The starting design was a 65-residue minibinder that lay with two helices against a CoA binding domain protein from Peptoniphilus. All structures and changes in binding described here came from computation, not experiment.

Target sequence: MDKLNKMVEQKNWAVVGARSDESTFGYKIPMRMLEHGYNVYMVNPKLDEIEGNRVYKKLSDIEEKIDVVDVVVNPKVAISVLDEAKAMGIENIFFQPGTYTDETLEYADKLGLNYVTNCIYKILGAK

Starting binder: MTEEERQEKEEVLERVDKIFFRTAGILSRLFAKLDGPQGELTDEAIEALQQAYIAYLEEFEEEMQ

This is the structural model for those sequences.
Amino acid sequence: MDKLNKMVEQKNWAVVGARSDESTFGYKIPMRMLEHGYNVYMVNPKLDEIEGNRVYKKLSDIEEKIDVVDVVVNPKVAISVLDEAKAMGIENIFFQPGTYTDETLEYADKLGLNYVTNCIYKILGAK
Amino acid sequence: MTEEERQEKEEVLERVDKIFFRTAGILSRLFAKLDGPQGELTDEAIEALQQAYIAYLEEFEEEMQ
């Protein structure tokens, strides 16, 4: 509870798994976060831009300070995202629905990361 | 809508959340045994579960106005 609220209060988020398909979490999440005044850094190795917003190829390409890494990729890809976040010194990980297994969360624990499992889209709601 | 009705709907959403988060994890593990070399849910199955959850959230938000 306290851990979740502390993350939600942070404004600089990297959304790993941002997508241009409007029907997906990868689109809906970053768009809703932007509507709520978050500083959103979108990451997808296959895209350059979503709705006029820059898309970074990888998390480590972001030069600005990131408070929370928002995992919006499948559990296999999530493992490498956790490695990258650890290497960058980012401690806070937010796992969206469908992005983790027990093994994923065990690995986050092994790396000493501070994580939650929830849905930022639900938490923020429509504006 | 009365405040009591609003609170009841929010409590239902909270229970639905718990079900979706637990079920997504459980189904991922169960379908992992059925569907692939490592037995993971396919990306299509994960996306379908996510889309069902999104649809529910958007309907809930519309009801709460």
């Amino acid at each position: 509870m306290d851990k979740l609220n502390k993350m939600v209060e942070q404004k600089n988020w990297a959304v790993v798994g941002a997508r241009s398909d409007e029907s997906t979490f990868g689109y809906k999440i970053p768009m809703r976060m932007l509507e709520h005044g978050y500083n959103v850094y979108m990451v997808n190795p296959k895209l350059d831009e979503i709705e006029g917003n820059r898309v970074y190829k990888k998390l480590s390409d972001i030069e600005e300070k990131i408070d929370v890494v928002d995992v919006v990729v499948n559990p296999k890809v999530a493992i490498s995202v956790l490695d990258e976040a650890k290497a960058m010194g980012i401690e806070n990980i937010f796992f969206q629905p469908g992005t983790y297994t027990d093994e994923t969360l065990e690995y986050a624990d092994k790396l000493g990361l501070n994580y939650v499992t929830n849905c930022i889209y639900k938490i923020l709601g429509a504006k | 809508m009365t405040e009591e009705e609003r609170q009841e709907k929010e409590e239902v959403l909270e229970r639905v959340d718990k079900i979706f988060f637990r079920t997504a994890g459980i189904l991922s593990r169960l379908f992992a045994k059925l569907d692939g070399p490592q037995g993971e849910l396919t990306d299509e199955a994960i996306e379908a579960l996510q889309q069902a959850y999104i649809a529910y959230l958007e309907e809930f938000e519309e009801e709460m106005q």

The binder's second helix supplied most of the interface. Its Gln50, Tyr53 and Ile54 gathered around target Phe25, while Glu47, Glu58 and Glu61 formed salt bridges with target Arg19, Lys28 and Arg32, respectively. From the first helix, Phe21 rested against target Pro97 and Asn118, and Asp17 paired with target Lys122.

## Design 1: Leu57 and Glu58

This design had proline in place of Leu57, which touched target Lys122, and tyrosine in place of Glu58, which paired with target Lys28 and hydrogen-bonded to Tyr121. Predicted recognition of the target was poorer, and no reliable pose emerged. Proline may have disrupted the helix, though tyrosine also removed a complementary charge.

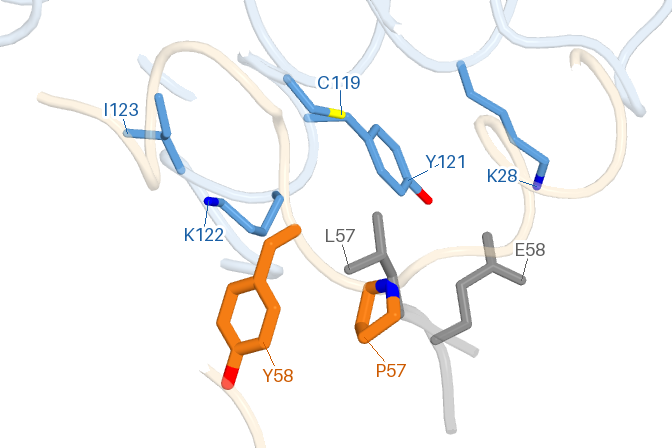
Proline at 57 and tyrosine at 58, overlaid on the earlier pose near target Lys28, Tyr121 and Lys122, with old side chains gray, new ones orange and target residues blue. These views use one predicted model apiece and draw its polar contacts as dashes; only those that persist from model to model count as bonds in the text.

## Design 2: Ile54 and Glu61

Binder Ile54 lay against target Phe25 and Lys28, and Glu61 against target Arg32 and Gly125. With threonine in place of Ile54 and serine in place of Glu61, predicted affinity fell sharply. The binder's placement became uncertain, plausibly because a hydrophobic contact and a charge pair were weakened together.

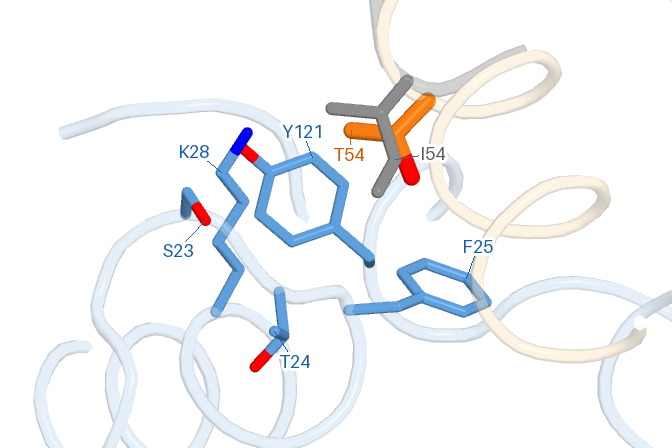
Threonine in place of Ile54, near target Phe25 and Lys28.

## Design 3: Ile54 and Leu57

Alanine in place of Ile54 and phenylalanine in place of Leu57 altered the surface facing target Phe25, Lys28 and Lys122. With both present, the binder's modelled hold loosened greatly. No dependable pose resulted; alanine may have left a gap, or phenylalanine may have crowded the interface.

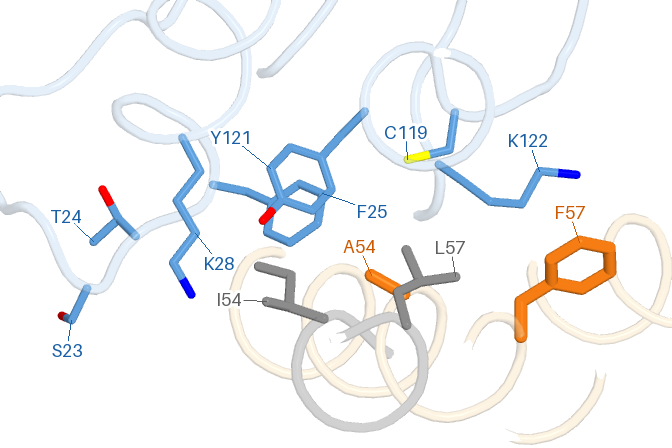
Alanine at 54 and phenylalanine at 57, near target Phe25, Lys28 and Lys122.

## Design 4: Phe20 and Gln51

Tyrosine went in place of Phe20, which had no consistent target partner, and arginine in place of Gln51, which hydrogen-bonded to target Ser23. In this variant, computed recognition was much poorer. Without a trustworthy pose, the contacts offered no explanation, and neither swap could be singled out.

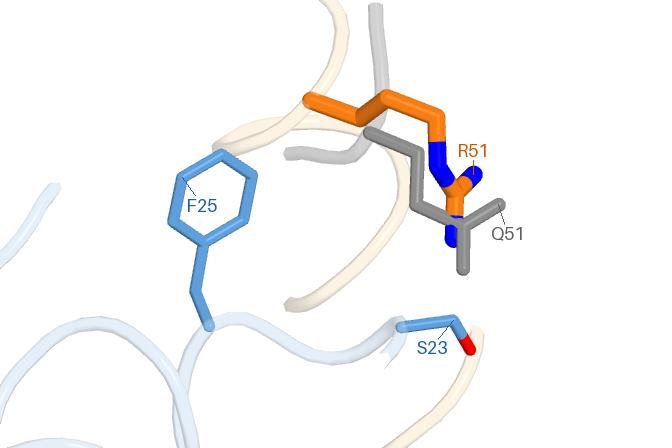
Arginine in place of Gln51, near target Ser23 and Phe25.

## Design 5: Asp17 and Gln50

Binder Asp17 paired with target Lys122, while Gln50 touched target Phe25 and hydrogen-bonded to the Pro97 backbone. With asparagine in place of Asp17 and tyrosine in place of Gln50, expected affinity fell steeply. The pose was unresolved, perhaps because a bulky ring could not reproduce glutamine's backbone bond, although that swap was not isolated.

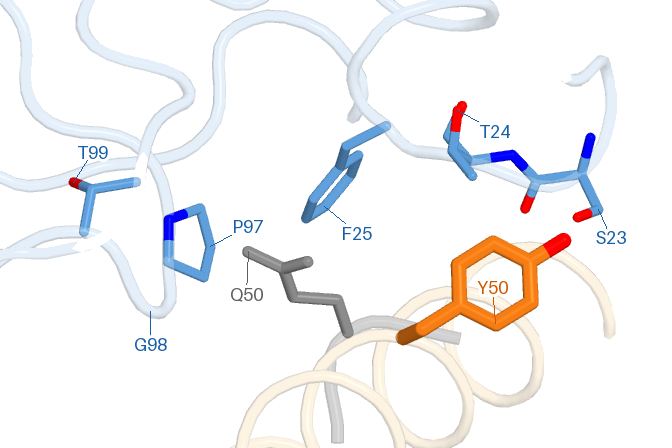
Tyrosine in place of Gln50, overlaid on the earlier pose near target Phe25 and Pro97.

## Design 6: Tyr53 and Glu58

Leucine went in place of Tyr53, which touched target Phe25, Pro97 and Cys119, and aspartate in place of Glu58, the partner of target Lys28 and Tyr121. The predicted hold loosened greatly, leaving no clear placement. Both replacements were shorter and may have failed to reach their partners.

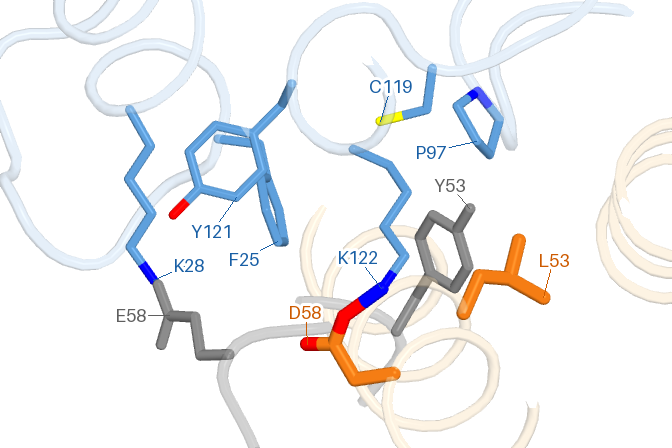
Leucine at 53 and aspartate at 58, near target Phe25, Lys28 and Tyr121.

## Design 7: Asp17 and Glu58

Tyrosine in place of Asp17 and valine in place of Glu58 changed the partners of target Lys122 and Lys28, respectively. Modelled recognition was far poorer, with no convincing pose. Removing two acids opposite these lysines probably reduced charge complementarity. The starting sequence remained the working design.

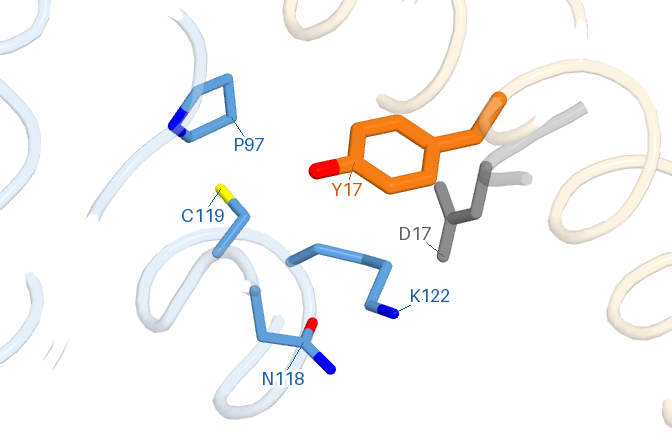
Tyrosine in place of Asp17, overlaid on the earlier pose near target Asn118 and Lys122.

## Design 8: Leu13 and Asp17

Histidine went in place of Leu13, which only grazed target Lys122, and threonine in place of Asp17, which formed a salt bridge with it. Predicted affinity rose greatly, and both swaps entered the working design.

Both new side chains lay against target Lys122, and binder Glu14 took over the salt bridge. Binder Ala24 now met target Pro97, and Ser28 hydrogen-bonded to the backbone of target Gly98, although binder Tyr53 left target Pro97 and Cys119. The pair of swaps may have seated the first helix more closely.

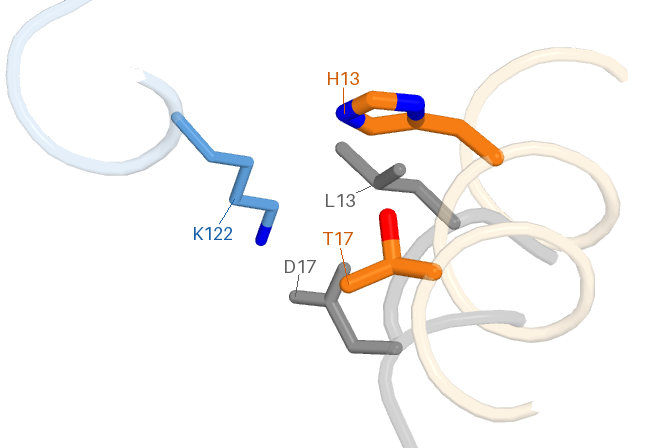
Histidine at 13 and threonine at 17, beside target Lys122.

## Design 9: Phe21 and Tyr53

Binder Phe21 now touched target Pro97, Asn118 and Cys119, and Tyr53 touched target Phe25. With tyrosine in place of Phe21 and leucine in place of Tyr53, the computed hold loosened greatly and the pose became unreliable. The added hydroxyl may have fitted poorly, but leucine at 53 had also accompanied the loss in design 6.

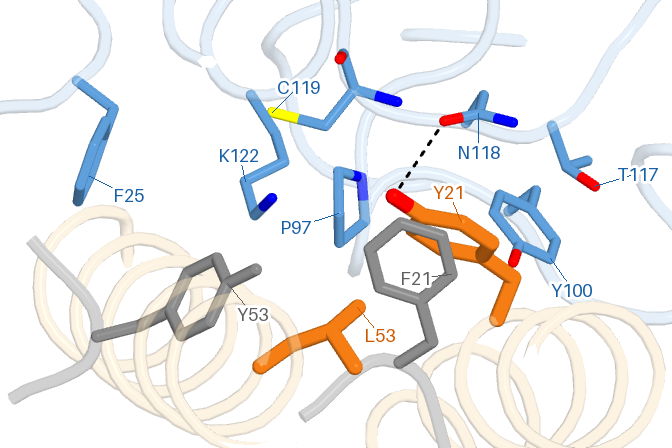
Tyrosine at 21 and leucine at 53, near target Phe25, Pro97 and Asn118.

## Design 10: Glu14

The only swap was arginine in place of Glu14, the charge partner of target Lys122. In this variant, predicted recognition was much poorer. Arginine found no lasting partner, and contacts elsewhere with target Cys119, Pro97 and Asn74 were lost. Reversing the charge beside the lysine probably unsettled the first helix.

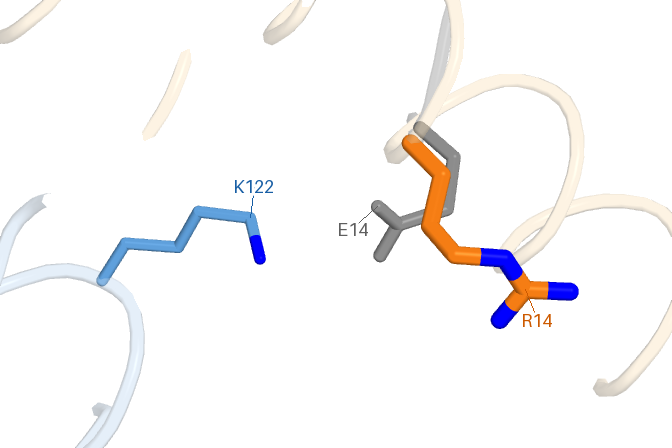
Arginine in place of Glu14, near target Lys122.

## Design 11: Lys18 and Ser28

Alanine went in place of both Lys18, which had no regular target contact, and Ser28, which hydrogen-bonded to the backbone of target Gly98. Expected affinity rose, and both swaps were carried forward. Binder Ala28 nestled against target Gly98, while Ala18 remained unengaged. A methyl group may have suited this loop, and alanine generally favors helices, but the two contributions were not separated.

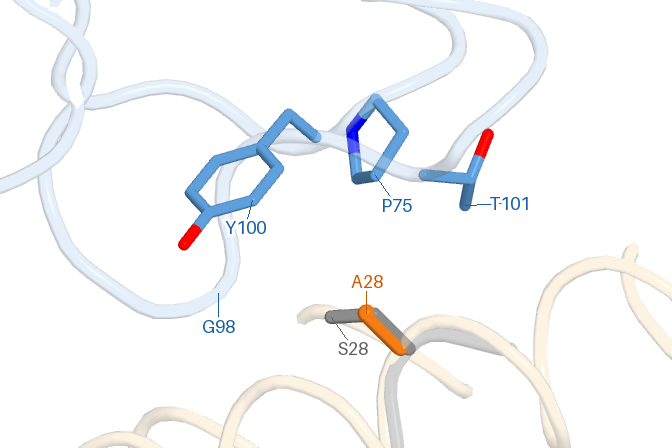
Alanine in place of Ser28, near target Pro75 and Gly98.

## Design 12: Glu58

Aspartate in place of Glu58, the partner of target Lys28, was now tried alone. The binder's modelled hold loosened greatly, and its placement was uncertain. Since the charge was unchanged, the reach given by glutamate's extra methylene probably mattered.

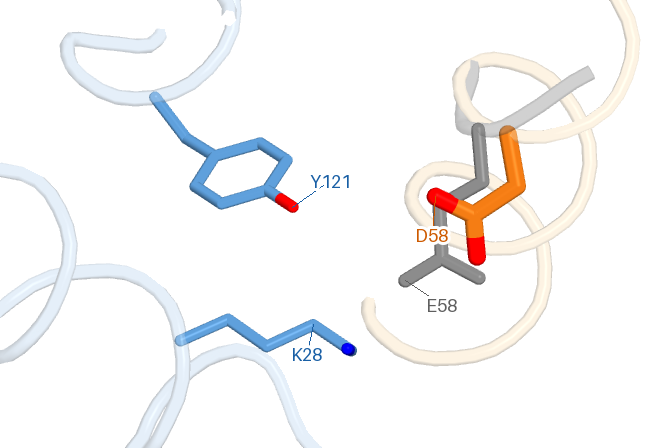
Aspartate in place of Glu58, overlaid on the earlier pose near target Lys28 and Tyr121.

## Design 13: Ala24

This design had glycine in place of Ala24, which rested on target Pro97. Computed recognition was far poorer. That contact vanished, as did those of binder Phe20, Ala28 and Glu61 with target Pro97, Gly98 and Gly125, respectively, although binder Tyr53 regained target Cys119. Glycine likely cost both packing and helix rigidity.

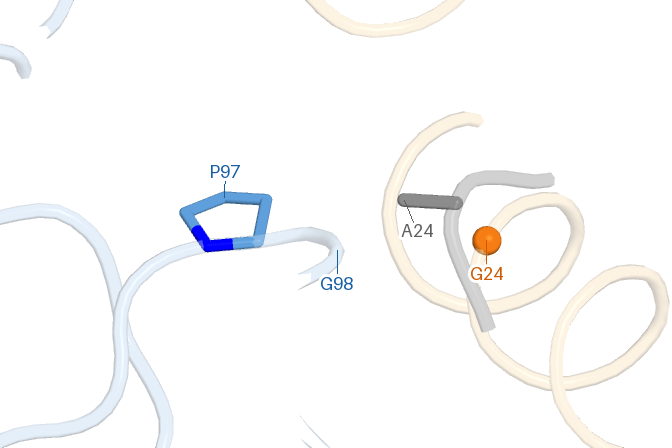
Glycine in place of Ala24, near target Pro97 and Gly98.

## Design 14: Ile46

When tyrosine was put in place of Ile46, which touched target Gly98, predicted affinity held about level. Tyrosine kept that contact and hydrogen-bonded to the backbone of target Pro97, while binder Gln50 gained contacts with target Thr24 and Phe25. These additions brought no evident benefit, and the working design kept isoleucine.

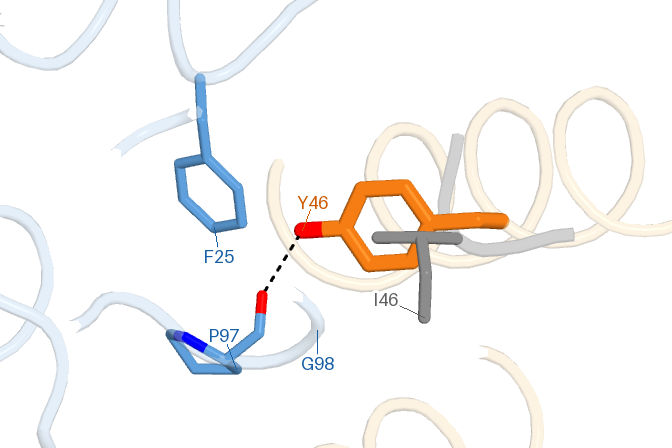
Tyrosine in place of Ile46, near target Phe25, Pro97 and Gly98.

## Design 15: Leu57

Isoleucine went in place of Leu57, which by now lay against target Tyr121. With this swap present, the expected hold loosened. Isoleucine touched both Tyr121 and Lys122 of the target, so the contacts did not explain the decline; branching near the backbone may have suited the helix less well.

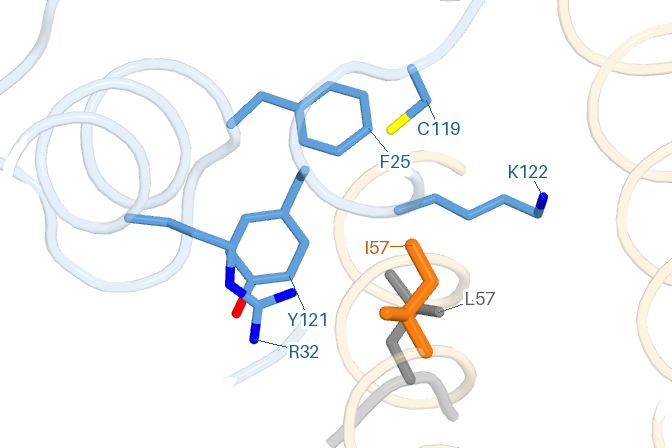
Isoleucine in place of Leu57, near target Tyr121 and Lys122.

## Design 16: Gln51

Lysine went in place of Gln51, which touched target Ser23 and hydrogen-bonded to its backbone. Predicted recognition was better, and the swap joined the working design. Lysine stayed against target Ser23 and formed a salt bridge with Asp21, which probably outweighed losing the hydrogen bond and binder Asp43's packing against target Asn74. Arginine had brought the same charge in design 4, but with a different shape and a second swap.

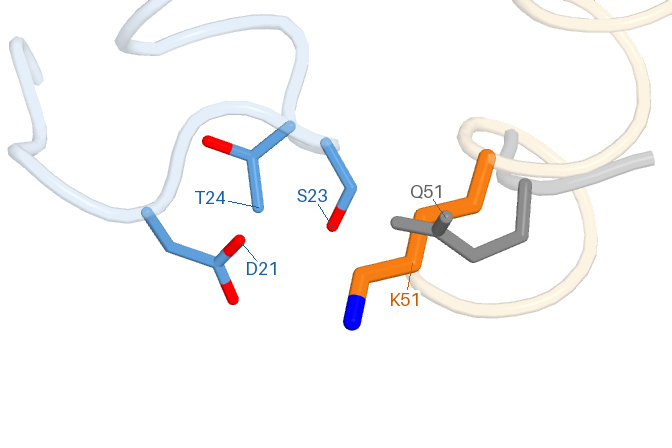
Lysine in place of Gln51, near target Asp21 and Ser23.

## Design 17: Phe31 and Glu58

Binder Phe31 covered target Asn74, Pro75 and Lys76, while Glu58 engaged target Lys28 and Tyr121. With leucine in place of Phe31 and tyrosine in place of Glu58, computed affinity fell sharply. Leucine made no stable contact, tyrosine merely brushed target Arg32, and binder Thr17 left target Lys122. Either swap could have removed an anchor.

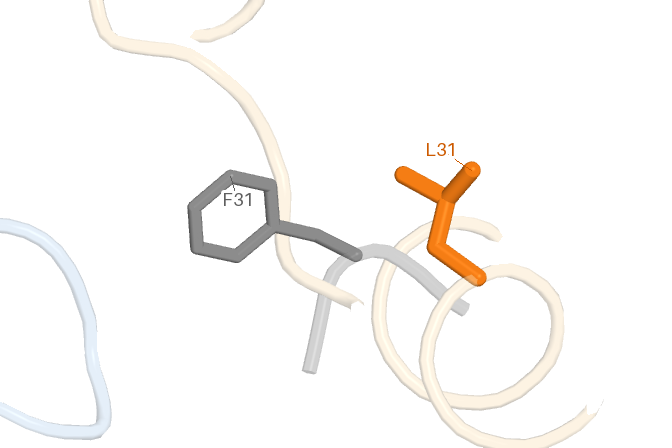
Leucine in place of Phe31, with the old binder overlaid on the new pose.

## The resulting binder

Design 16 was the best overall, with far better predicted binding than the start. It carried histidine at 13, threonine at 17, alanine at 18 and 28, and lysine at 51.

Final binder: MTEEERQEKEEVHERVTAIFFRTAGILARLFAKLDGPQGELTDEAIEALQKAYIAYLEEFEEEMQ

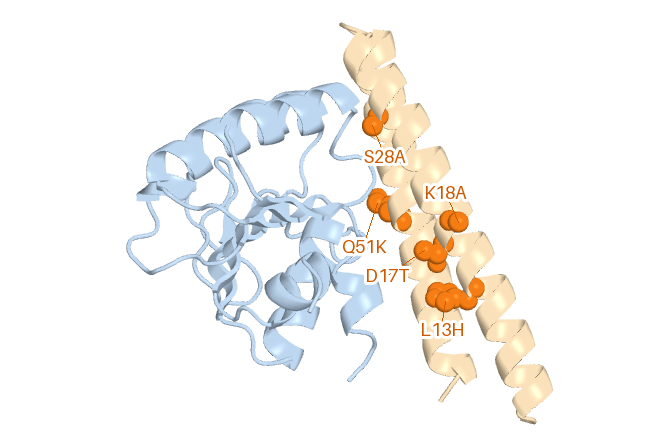
The final complex, with the target pale blue, the binder pale orange and side chains that differ from the start as orange spheres.

The predictions favored a largely nonpolar center, with binder Phe20, Phe21 and Ile54 over the surface around target Phe25 and Pro97, and small alanines at 24 and 28 against the target's Pro97–Gly98 loop. Binder Gln50 hydrogen-bonded to that loop, while Phe31 and Leu57 extended the packing. Around this center, they favored complementary charges: glutamates at 14, 58 and 61 for target Lys122, Lys28 and Arg32, and lysine at 51 for target Asp21. Binder position 17 needed no acid when threonine there accompanied His13, and position 46 tolerated tyrosine.

Single swaps argued against reversing the charge at 14, shortening the acid at 58, or placing glycine at 24 or isoleucine at 57. Less certainly, because the swaps came in pairs, the predictions also disfavored smaller side chains at 31, 53, 54 and 61, tyrosine at 20, 21 or 50, and proline within the second helix.